Designing a minibinder against a bacterial PIN domain protein

The target is a bacterial PIN domain-containing protein, and the chain used here may be one domain of it.

Target sequence: MAFYLLDTGILIHIVRASALAVEIENKYSLSKPPNISLTSIISKAEILSFSVQRNWGDKNNEKLKDILRHIPIVDINYDKIIQKYAEIAAYSIGKHPTIKLPPGESASNLKDNDIWIASTASVLNAKLLTLDKDFLSLDKVFVDVVYIPQIPNK

Its site spans strand, loop and helix. The strands offer hydrophobic side chains at F3, I36 and L38, the loops contribute M1, P34, P72 and Y78, and a helix adds L124.

The binder is a 90-residue minibinder that starts from this sequence: DREERKEFFAAFIKLIVITRSGPDEEERDEQLEWVFDRLEEYIEYERDNSTDPDSREILDKFEEYVDLLRNAGPKDDEEFEEAFEEFLER

Modelled complex:
Amino acid sequence: MAFYLLDTGILIHIVRASALAVEIENKYSLSKPPNISLTSIISKAEILSFSVQRNWGDKNNEKLKDILRHIPIVDINYDKIIQKYAEIAAYSIGKHPTIKLPPGESASNLKDNDIWIASTASVLNAKLLTLDKDFLSLDKVFVDVVYIPQIPNK
Amino acid sequence: DREERKEFFAAFIKLIVITRSGPDEEERDEQLEWVFDRLEEYIEYERDNSTDPDSREILDKFEEYVDLLRNAGPKDDEEFEEAFEEFLER
Repeated sequence: MAFYLLDTGILIHIVRASALAVEIENKYSLSKPPNISLTSIISKAEILSFSVQRNWGDKNNEKLKDILRHIPIVDINYDKIIQKYAEIAAYSIGKHPTIKLPPGESASNLKDNDIWIASTASVLNAKLLTLDKDFLSLDKVFVDVVYIPQIPNK
Repeated sequence: DREERKEFFAAFIKLIVITRSGPDEEERDEQLEWVFDRLEEYIEYERDNSTDPDSREILDKFEEYVDLLRNAGPKDDEEFEEAFEEFLER
């Protein structure tokens, strides 16, 4: 049983009802008690932008609206999340006062939006379900990352 | 198992506290109702799937905290957090 924070890529697959979305539901039971699926306000903004960029029609937009009605959207304007953002941002450039990057590693590929999403998952003790391997630099340091590769290992 | 339940319940409490701090009263109330409904569903699911007497004691305590949370206002967050911390120590 777990809290899952679904990032933008996961939401896009769910809207499209892709084979990967089916595999994820079968493996993690995102829609079944006692598991709780959430998303970030940042991911809502990103998928709405993606809808505009891809000129989604009514079918996809209604599916998105339905999904967002059933998955709570966590805002970022909370002191605990803002403070976690400051921590993870400093860590990602090697300037955290006590938590050091592994030798030869950098989280410099993380964008500001990614740090907000990770901060939300960290504060909630949620598992971050993502297709983006850039989050792995935070795994077991600030957040439990459930990385879903789009090309399965043989 | 007892510790995993406490951690999972703590995540709901954090979500409630964060949601209560939200600026939009209408969206806040709607999301709070969703969070409380999921919390009650979690408690019911655990009651149906647990036979451990220790688990029933913890779930009874969780229901007591759900009642406190539903009746609490934002000014009551300190009292709620103190009660939850006391529960964690038991």

On its first helix, F8, A11, F12 and L15 gather around target F3, while binder I18 and S21 meet target Y78. On its second helix, W34 and R38 rest against target I36, and binder Y42 and Y45 against target P34. All structures and binding outcomes here are computed predictions, so experiments might show something different. Every mutation is in the binder, and each design is made from and compared with the running best, initially the starting sequence.

1. Could E4->V + E46->W give the binder a tighter hold on the target? No, the predicted hold is looser. Both glutamates only graze target M1, and once they are replaced the binder cannot be placed reliably on the target. Trading charged side chains for hydrophobic ones may be costly where there is little surface to bury them against, but the effects of the two mutations cannot be separated here. The starting design remains the running best.

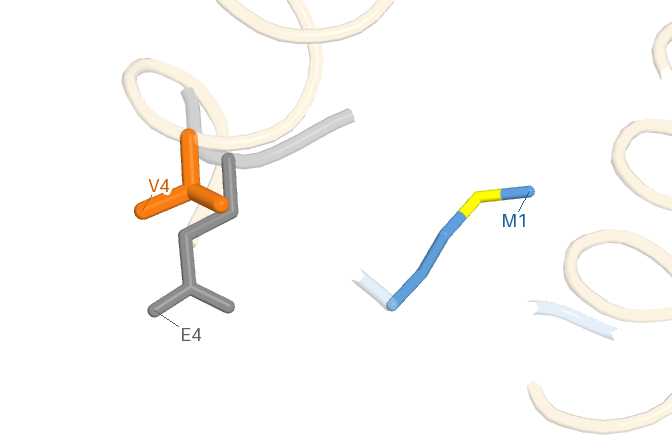
The binder's E4->V mutation is shown with target M1, with the old side chain in gray, the new one in orange and the target in blue. Each close-up shows one of several predicted models, with close polar atoms joined by dashes; only those that persist from model to model count as bonds in the text.

2. Does E46->Y make this a weaker binder of the target? Yes, it is predicted to be weaker. Binder E46 hardly reaches target M1, yet tyrosine here is enough to leave the bound arrangement uncertain. Together with the first design, this suggests that a large aromatic ring suits position 46 poorly, although so faint a contact does not explain why. The glutamate stays.

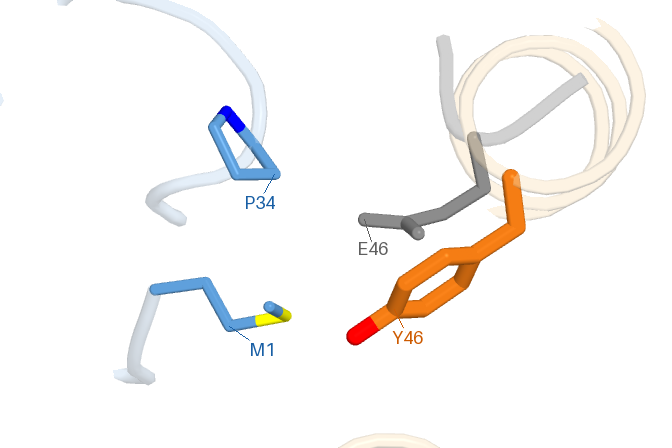
The binder's E46->Y mutation is shown with target M1 and P34.

3. Following F12->M, how does the binder compare with the running best? It binds worse in the prediction. Binder F12 lies against target F3 and I36, whereas the methionine variant has no dependable placement. Methionine is also hydrophobic, but its flexible chain may be a poor substitute for a flat, rigid ring on these strand residues. The mutation is dropped.

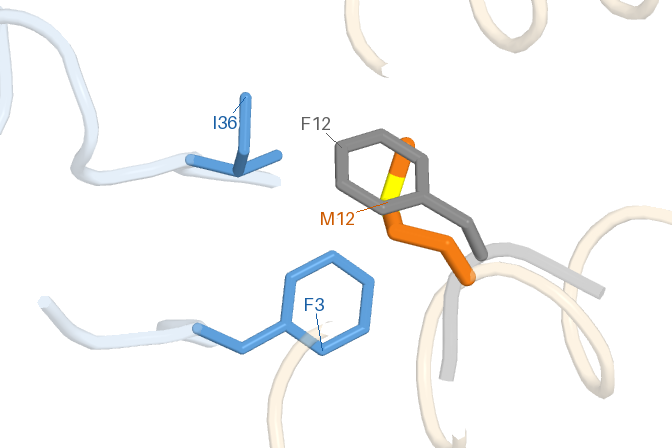
The binder's F12->M mutation is shown with target F3 and I36.

4. Is the F12->L variant predicted to bind the target more strongly? No, it appears to bind more weakly. Again the complex is too uncertain to show what becomes of the contacts with target F3 and I36. Leucine is less flexible than methionine and still falls short, so the size or aromatic shape of phenylalanine probably matters beyond its hydrophobicity. The binder keeps F12.

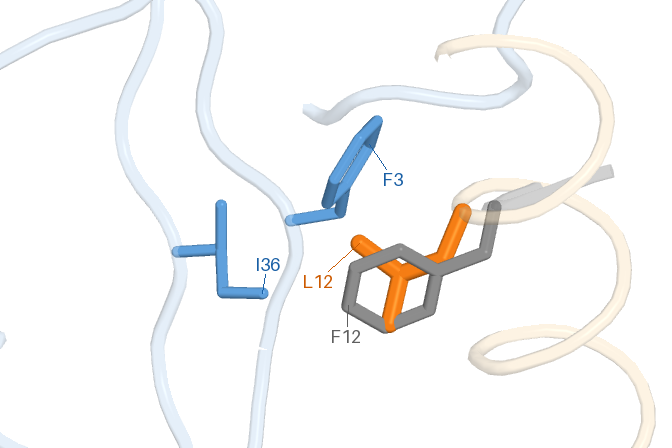
The binder's F12->L mutation is shown with target F3 and I36.

5. Would F8->Y strengthen how the binder grips the target? Yes, it strengthens the modelled grip. Tyrosine preserves the ring's contacts with target M1, A2 and F3 and adds a hydrogen bond to the backbone of target P34. Elsewhere, binder L15 loses touch with target L38, and binder I18 with target L124. Loops often leave backbone groups free to pair with a hydroxyl, so the new bond plausibly outweighs those losses in this arrangement. This design becomes the running best.

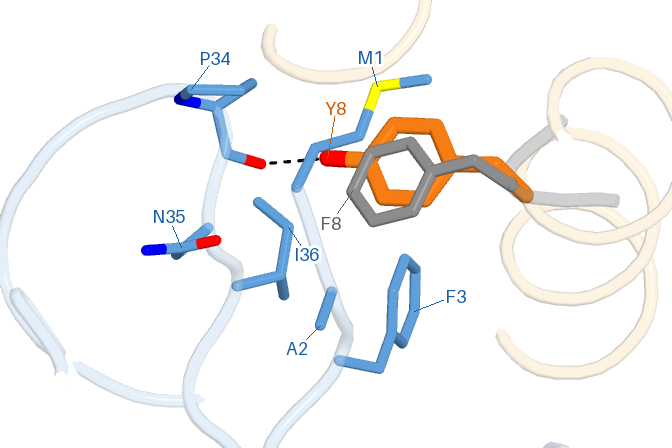
The binder's F8->Y mutation is shown with target M1, A2, F3 and P34 through I36.

6. Can you tell whether A11->F damages the interface? Yes, predicted binding suffers. The small alanine touches only target F3, while phenylalanine also reaches target I36, L38 and L124, and binder I18 regains target L124. However, binder F12 loses target F3, binder R38 loses target I36, and binder Y42 loses target M1. The ring may be covering the hydrophobic patch at its neighbors' expense in this design, which is a reason to look beyond the mutated residue. The running best still carries F8->Y alone.

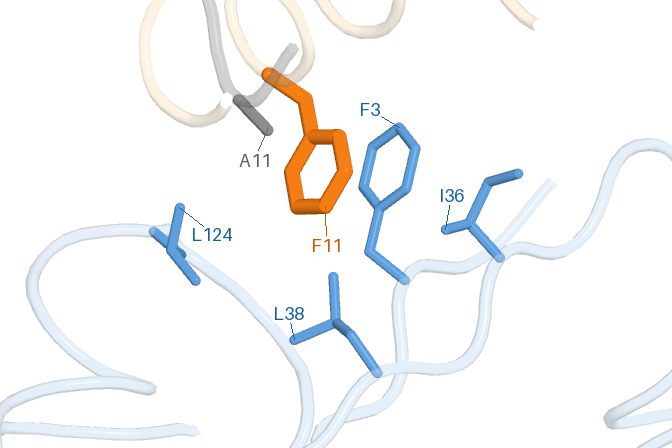
The binder's A11->F mutation is shown with target F3, I36, L38 and L124.

7. Could W34->I give the binder a tighter hold? Yes, the computed hold is tighter. Tryptophan spans target I36 and P72, whereas isoleucine settles against target R69, I71 and P72. Binder V35 now meets target P72 as well, and binder R38 and Y8 gain hydrogen bonds to the target backbone at H70 and A2, respectively. Contacts of binder Q31 with target P72 and of binder E81 with target K80 disappear. The smaller side chain probably lets the second helix fit more closely along this stretch of the target. W34->I joins F8->Y in the running best.

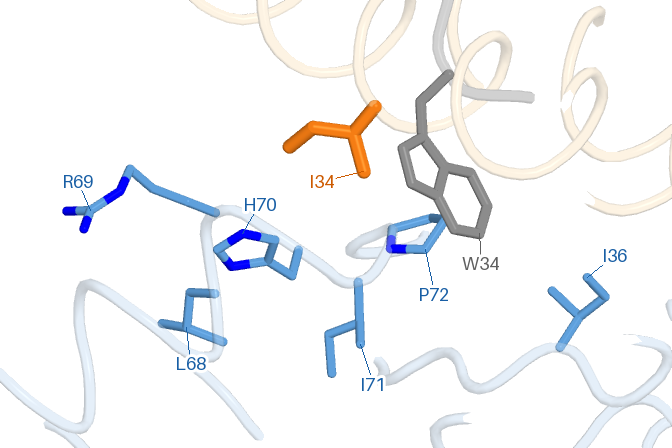
The binder's W34->I mutation is shown with target I36 and L68 through P72.

8. Does E4->D make this a weaker binder? No, predicted binding is essentially unchanged. Aspartate keeps the negative charge on a shorter side chain and, like glutamate, only brushes target M1. New contacts of binder Q31 with target I73 and of binder I34 with target H70 bring no clear benefit. This looks like a conservative swap at the edge of the interface, and it is not carried forward.

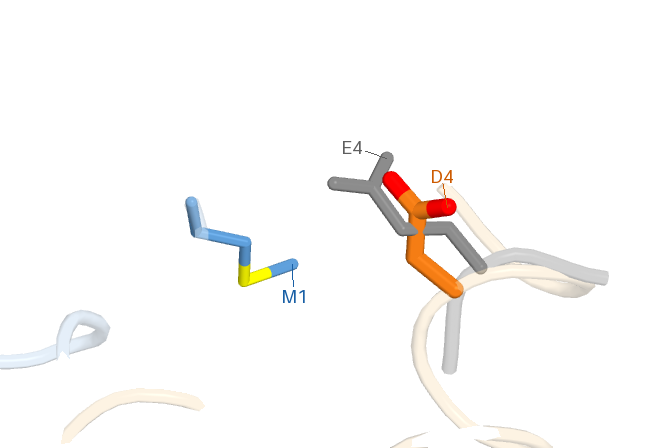
The binder's E4->D mutation is shown with target M1.

9. Following Y8->I, how does the binder compare with the running best? It is predicted to bind comparably. Tyrosine lies against target M1, A2 and F3 and hydrogen bonds to the backbone of A2, while isoleucine retains only the contact with M1. The contacts do not explain why this costs so little. Whatever tyrosine contributes in design 5, its ring and hydrogen bond seem dispensable in a binder that carries I34. With no gain from the swap, Y8 stays.

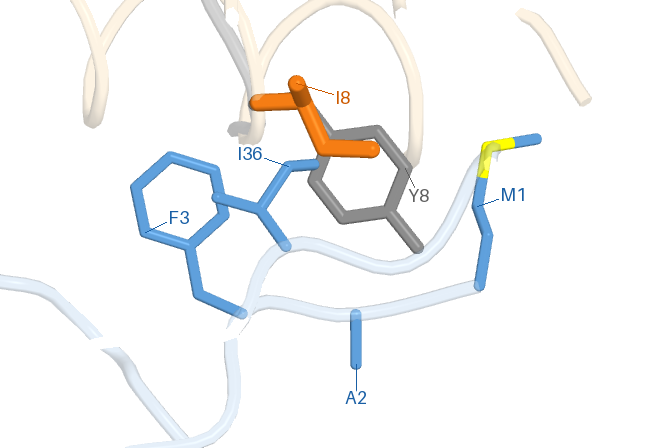
The binder's Y8->I mutation is shown with target M1, A2, F3 and I36.

10. Is the Q31->L + R38->K variant predicted to bind more strongly? No, it appears to bind far more weakly. In the running best, binder Q31 hydrogen bonds to the backbone of target I73, while binder R38 bonds to the backbone of target H70 and leans on target I36 and P72. The variant yields no trustworthy complex. Leucine's side chain cannot form hydrogen bonds, and lysine keeps arginine's charge but lacks its broad, flat group of donors. Losing the bonds on either side of target P72 is a plausible cause, though neither mutation can be blamed individually. Both are dropped.

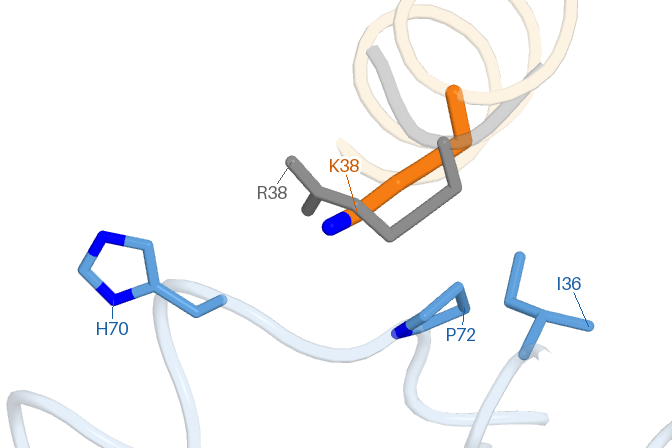
The binder's R38->K mutation is shown with target I36, H70 and P72.

11. Would F12->V strengthen the binder's grip? No, it weakens the predicted grip. Valine still touches target F3 but gives up phenylalanine's contact with target I36. Binder L15 also trades target P72 for target F3, and binder I18 loses target V74. Since methionine, leucine and valine all fare worse, position 12 seems to need the reach and broad face of the ring. F12 is retained.

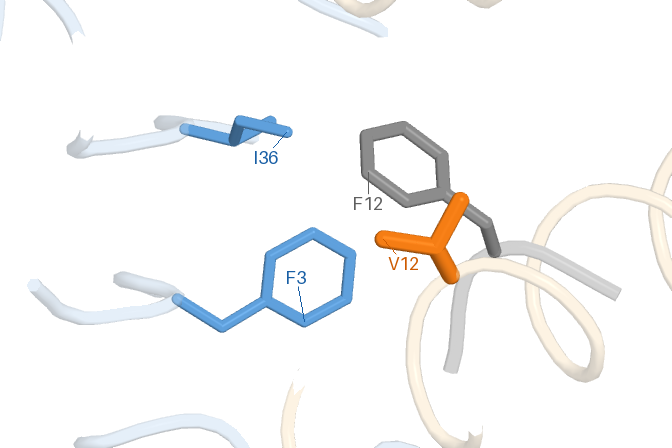
The binder's F12->V mutation is shown with target F3 and I36.

12. Can you tell whether L15->I + I34->Y damages the interface? Yes, binding is expected to suffer greatly. Binder L15 and I34 both press on target P72, with I34 also meeting target R69 and I71, and after the change no bound arrangement is credible. Tyrosine restores aromatic bulk where isoleucine outperforms tryptophan, and isoleucine at position 15 branches closer to the helix backbone than leucine does. Either could spoil the fit around the proline, and this pair does not show which. Neither is kept.

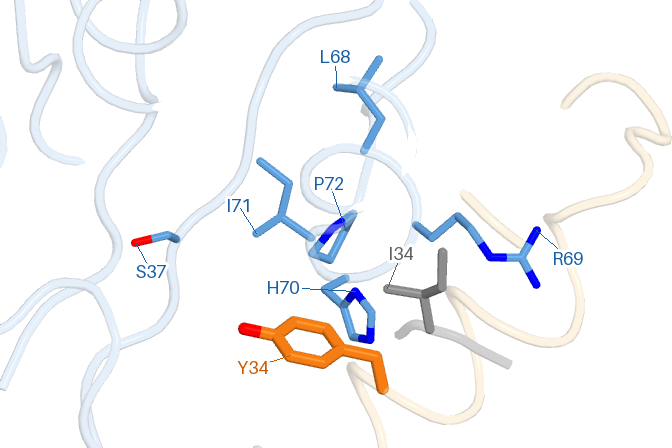
The binder's I34->Y mutation is shown with target S37 and L68 through P72.

13. Could A11->F + K14->E give the binder a tighter hold? Yes, the modelled hold is tighter. Phenylalanine again extends position 11 from target F3 to target I36, L38 and L124. At binder position 14, lysine's hydrogen bond to the backbone of target V123 gives way to a glutamate that hydrogen bonds to target Y78, forms a salt bridge with target K80, and rests against target K80, V123 and L124. Binder E4 closes in on target M1, and binder Y8 exchanges contact with target A2 for P34. Binder F12 loses target F3, and binder Y42 loses target P34. A negative charge should suit the target's lysine better than another positive one, which may explain the contrast with design 6. However, K14->E is not tested alone and design 6 still has W34, so the credit belongs to the pair. Both enter the running best.

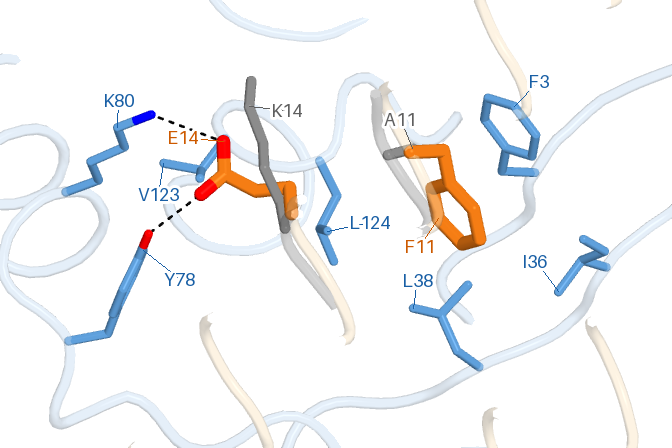
The binder's A11->F + K14->E mutations are shown with target F3, I36, L38, Y78, K80, V123 and L124.

14. Does E40->D make this a weaker binder? No, computed binding stays about the same. Position 40 lies on the binder's second helix, and neither side chain makes lasting contact with the target. Keeping the charge at a position outside the interface would be expected to change little. The running best keeps E40.

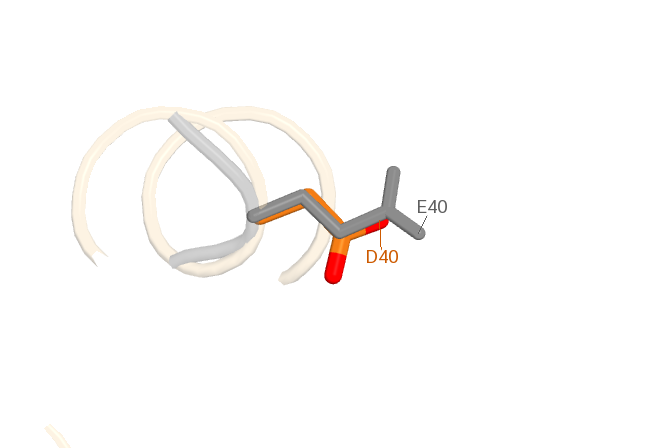
The binder's E40->D mutation is shown, with no target residue near enough to draw.

15. Following P23->I, how does the binder compare with the running best? It is predicted to bind far worse. Binder P23 sits in a loop and only skims target D75, yet the variant cannot be positioned with any certainty. That slight contact does not account for so large a loss. Proline restricts the backbone, so it may shape the turn that holds the first two helices in place. The mutation is dropped.

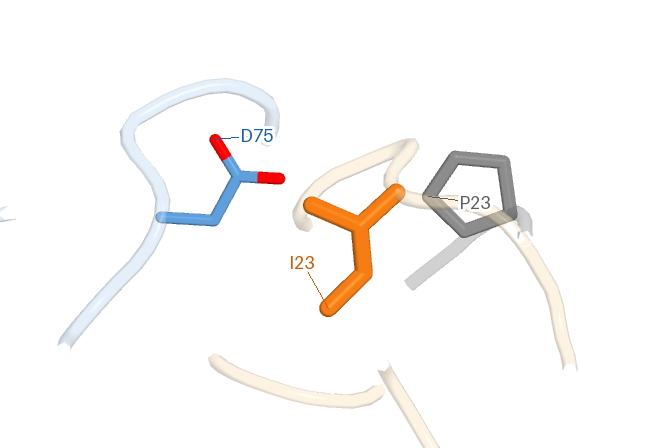
The binder's P23->I mutation is shown with target D75, with the variant laid onto the earlier design's pose.

The best design overall is design 13, which carries F8->Y + A11->F + K14->E + W34->I. It is predicted to bind far better than the starting design, and its interface is modelled with confidence.

Final sequence: DREERKEYFAFFIELIVITRSGPDEEERDEQLEIVFDRLEEYIEYERDNSTDPDSREILDKFEEYVDLLRNAGPKDDEEFEEAFEEFLER

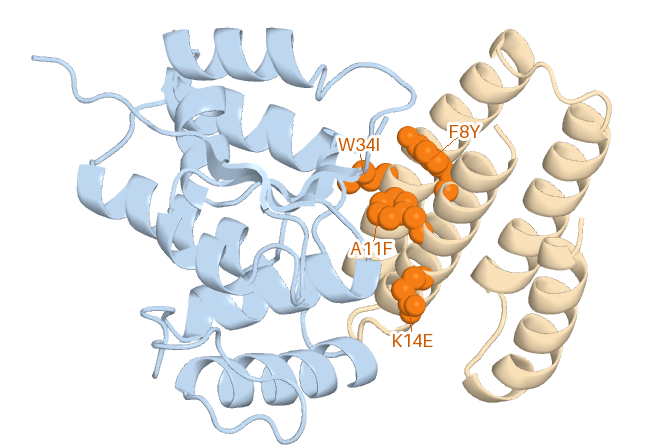
The whole final complex is shown with the target in pale blue, the binder in pale orange and the side chains that differ from the start as orange spheres.

On the binder's first helix, the predictions favor aromatic cover for the target's hydrophobic strands, with binder F12 on target I36 and binder F11 across target F3, I36, L38 and L124. F11 is favored in combination with binder E14, whose acidic side chain meets target Y78 and K80. Binder V17 and I18 add hydrophobic contact with target Y78, though no alternatives are tested. Binder position 8 is more tolerant: tyrosine can bond to the backbone of target P34, but isoleucine does about as well where it is tried.

Around target P72, the predictions favor a compact hydrophobic residue at binder position 34, supported by binder L15 and V35. They also favor keeping binder Q31 and R38, which hydrogen bond to the target backbone on either side of the proline.

The predictions argue against aliphatic replacements for binder F12, aromatic bulk at binder positions 34 and 46, and exchanging the loop's P23 for isoleucine. They also disfavor the pairs Q31->L + R38->K and L15->I + I34->Y. As binder P23 and E46 show, a residue that scarcely meets the target can still matter to predicted binding.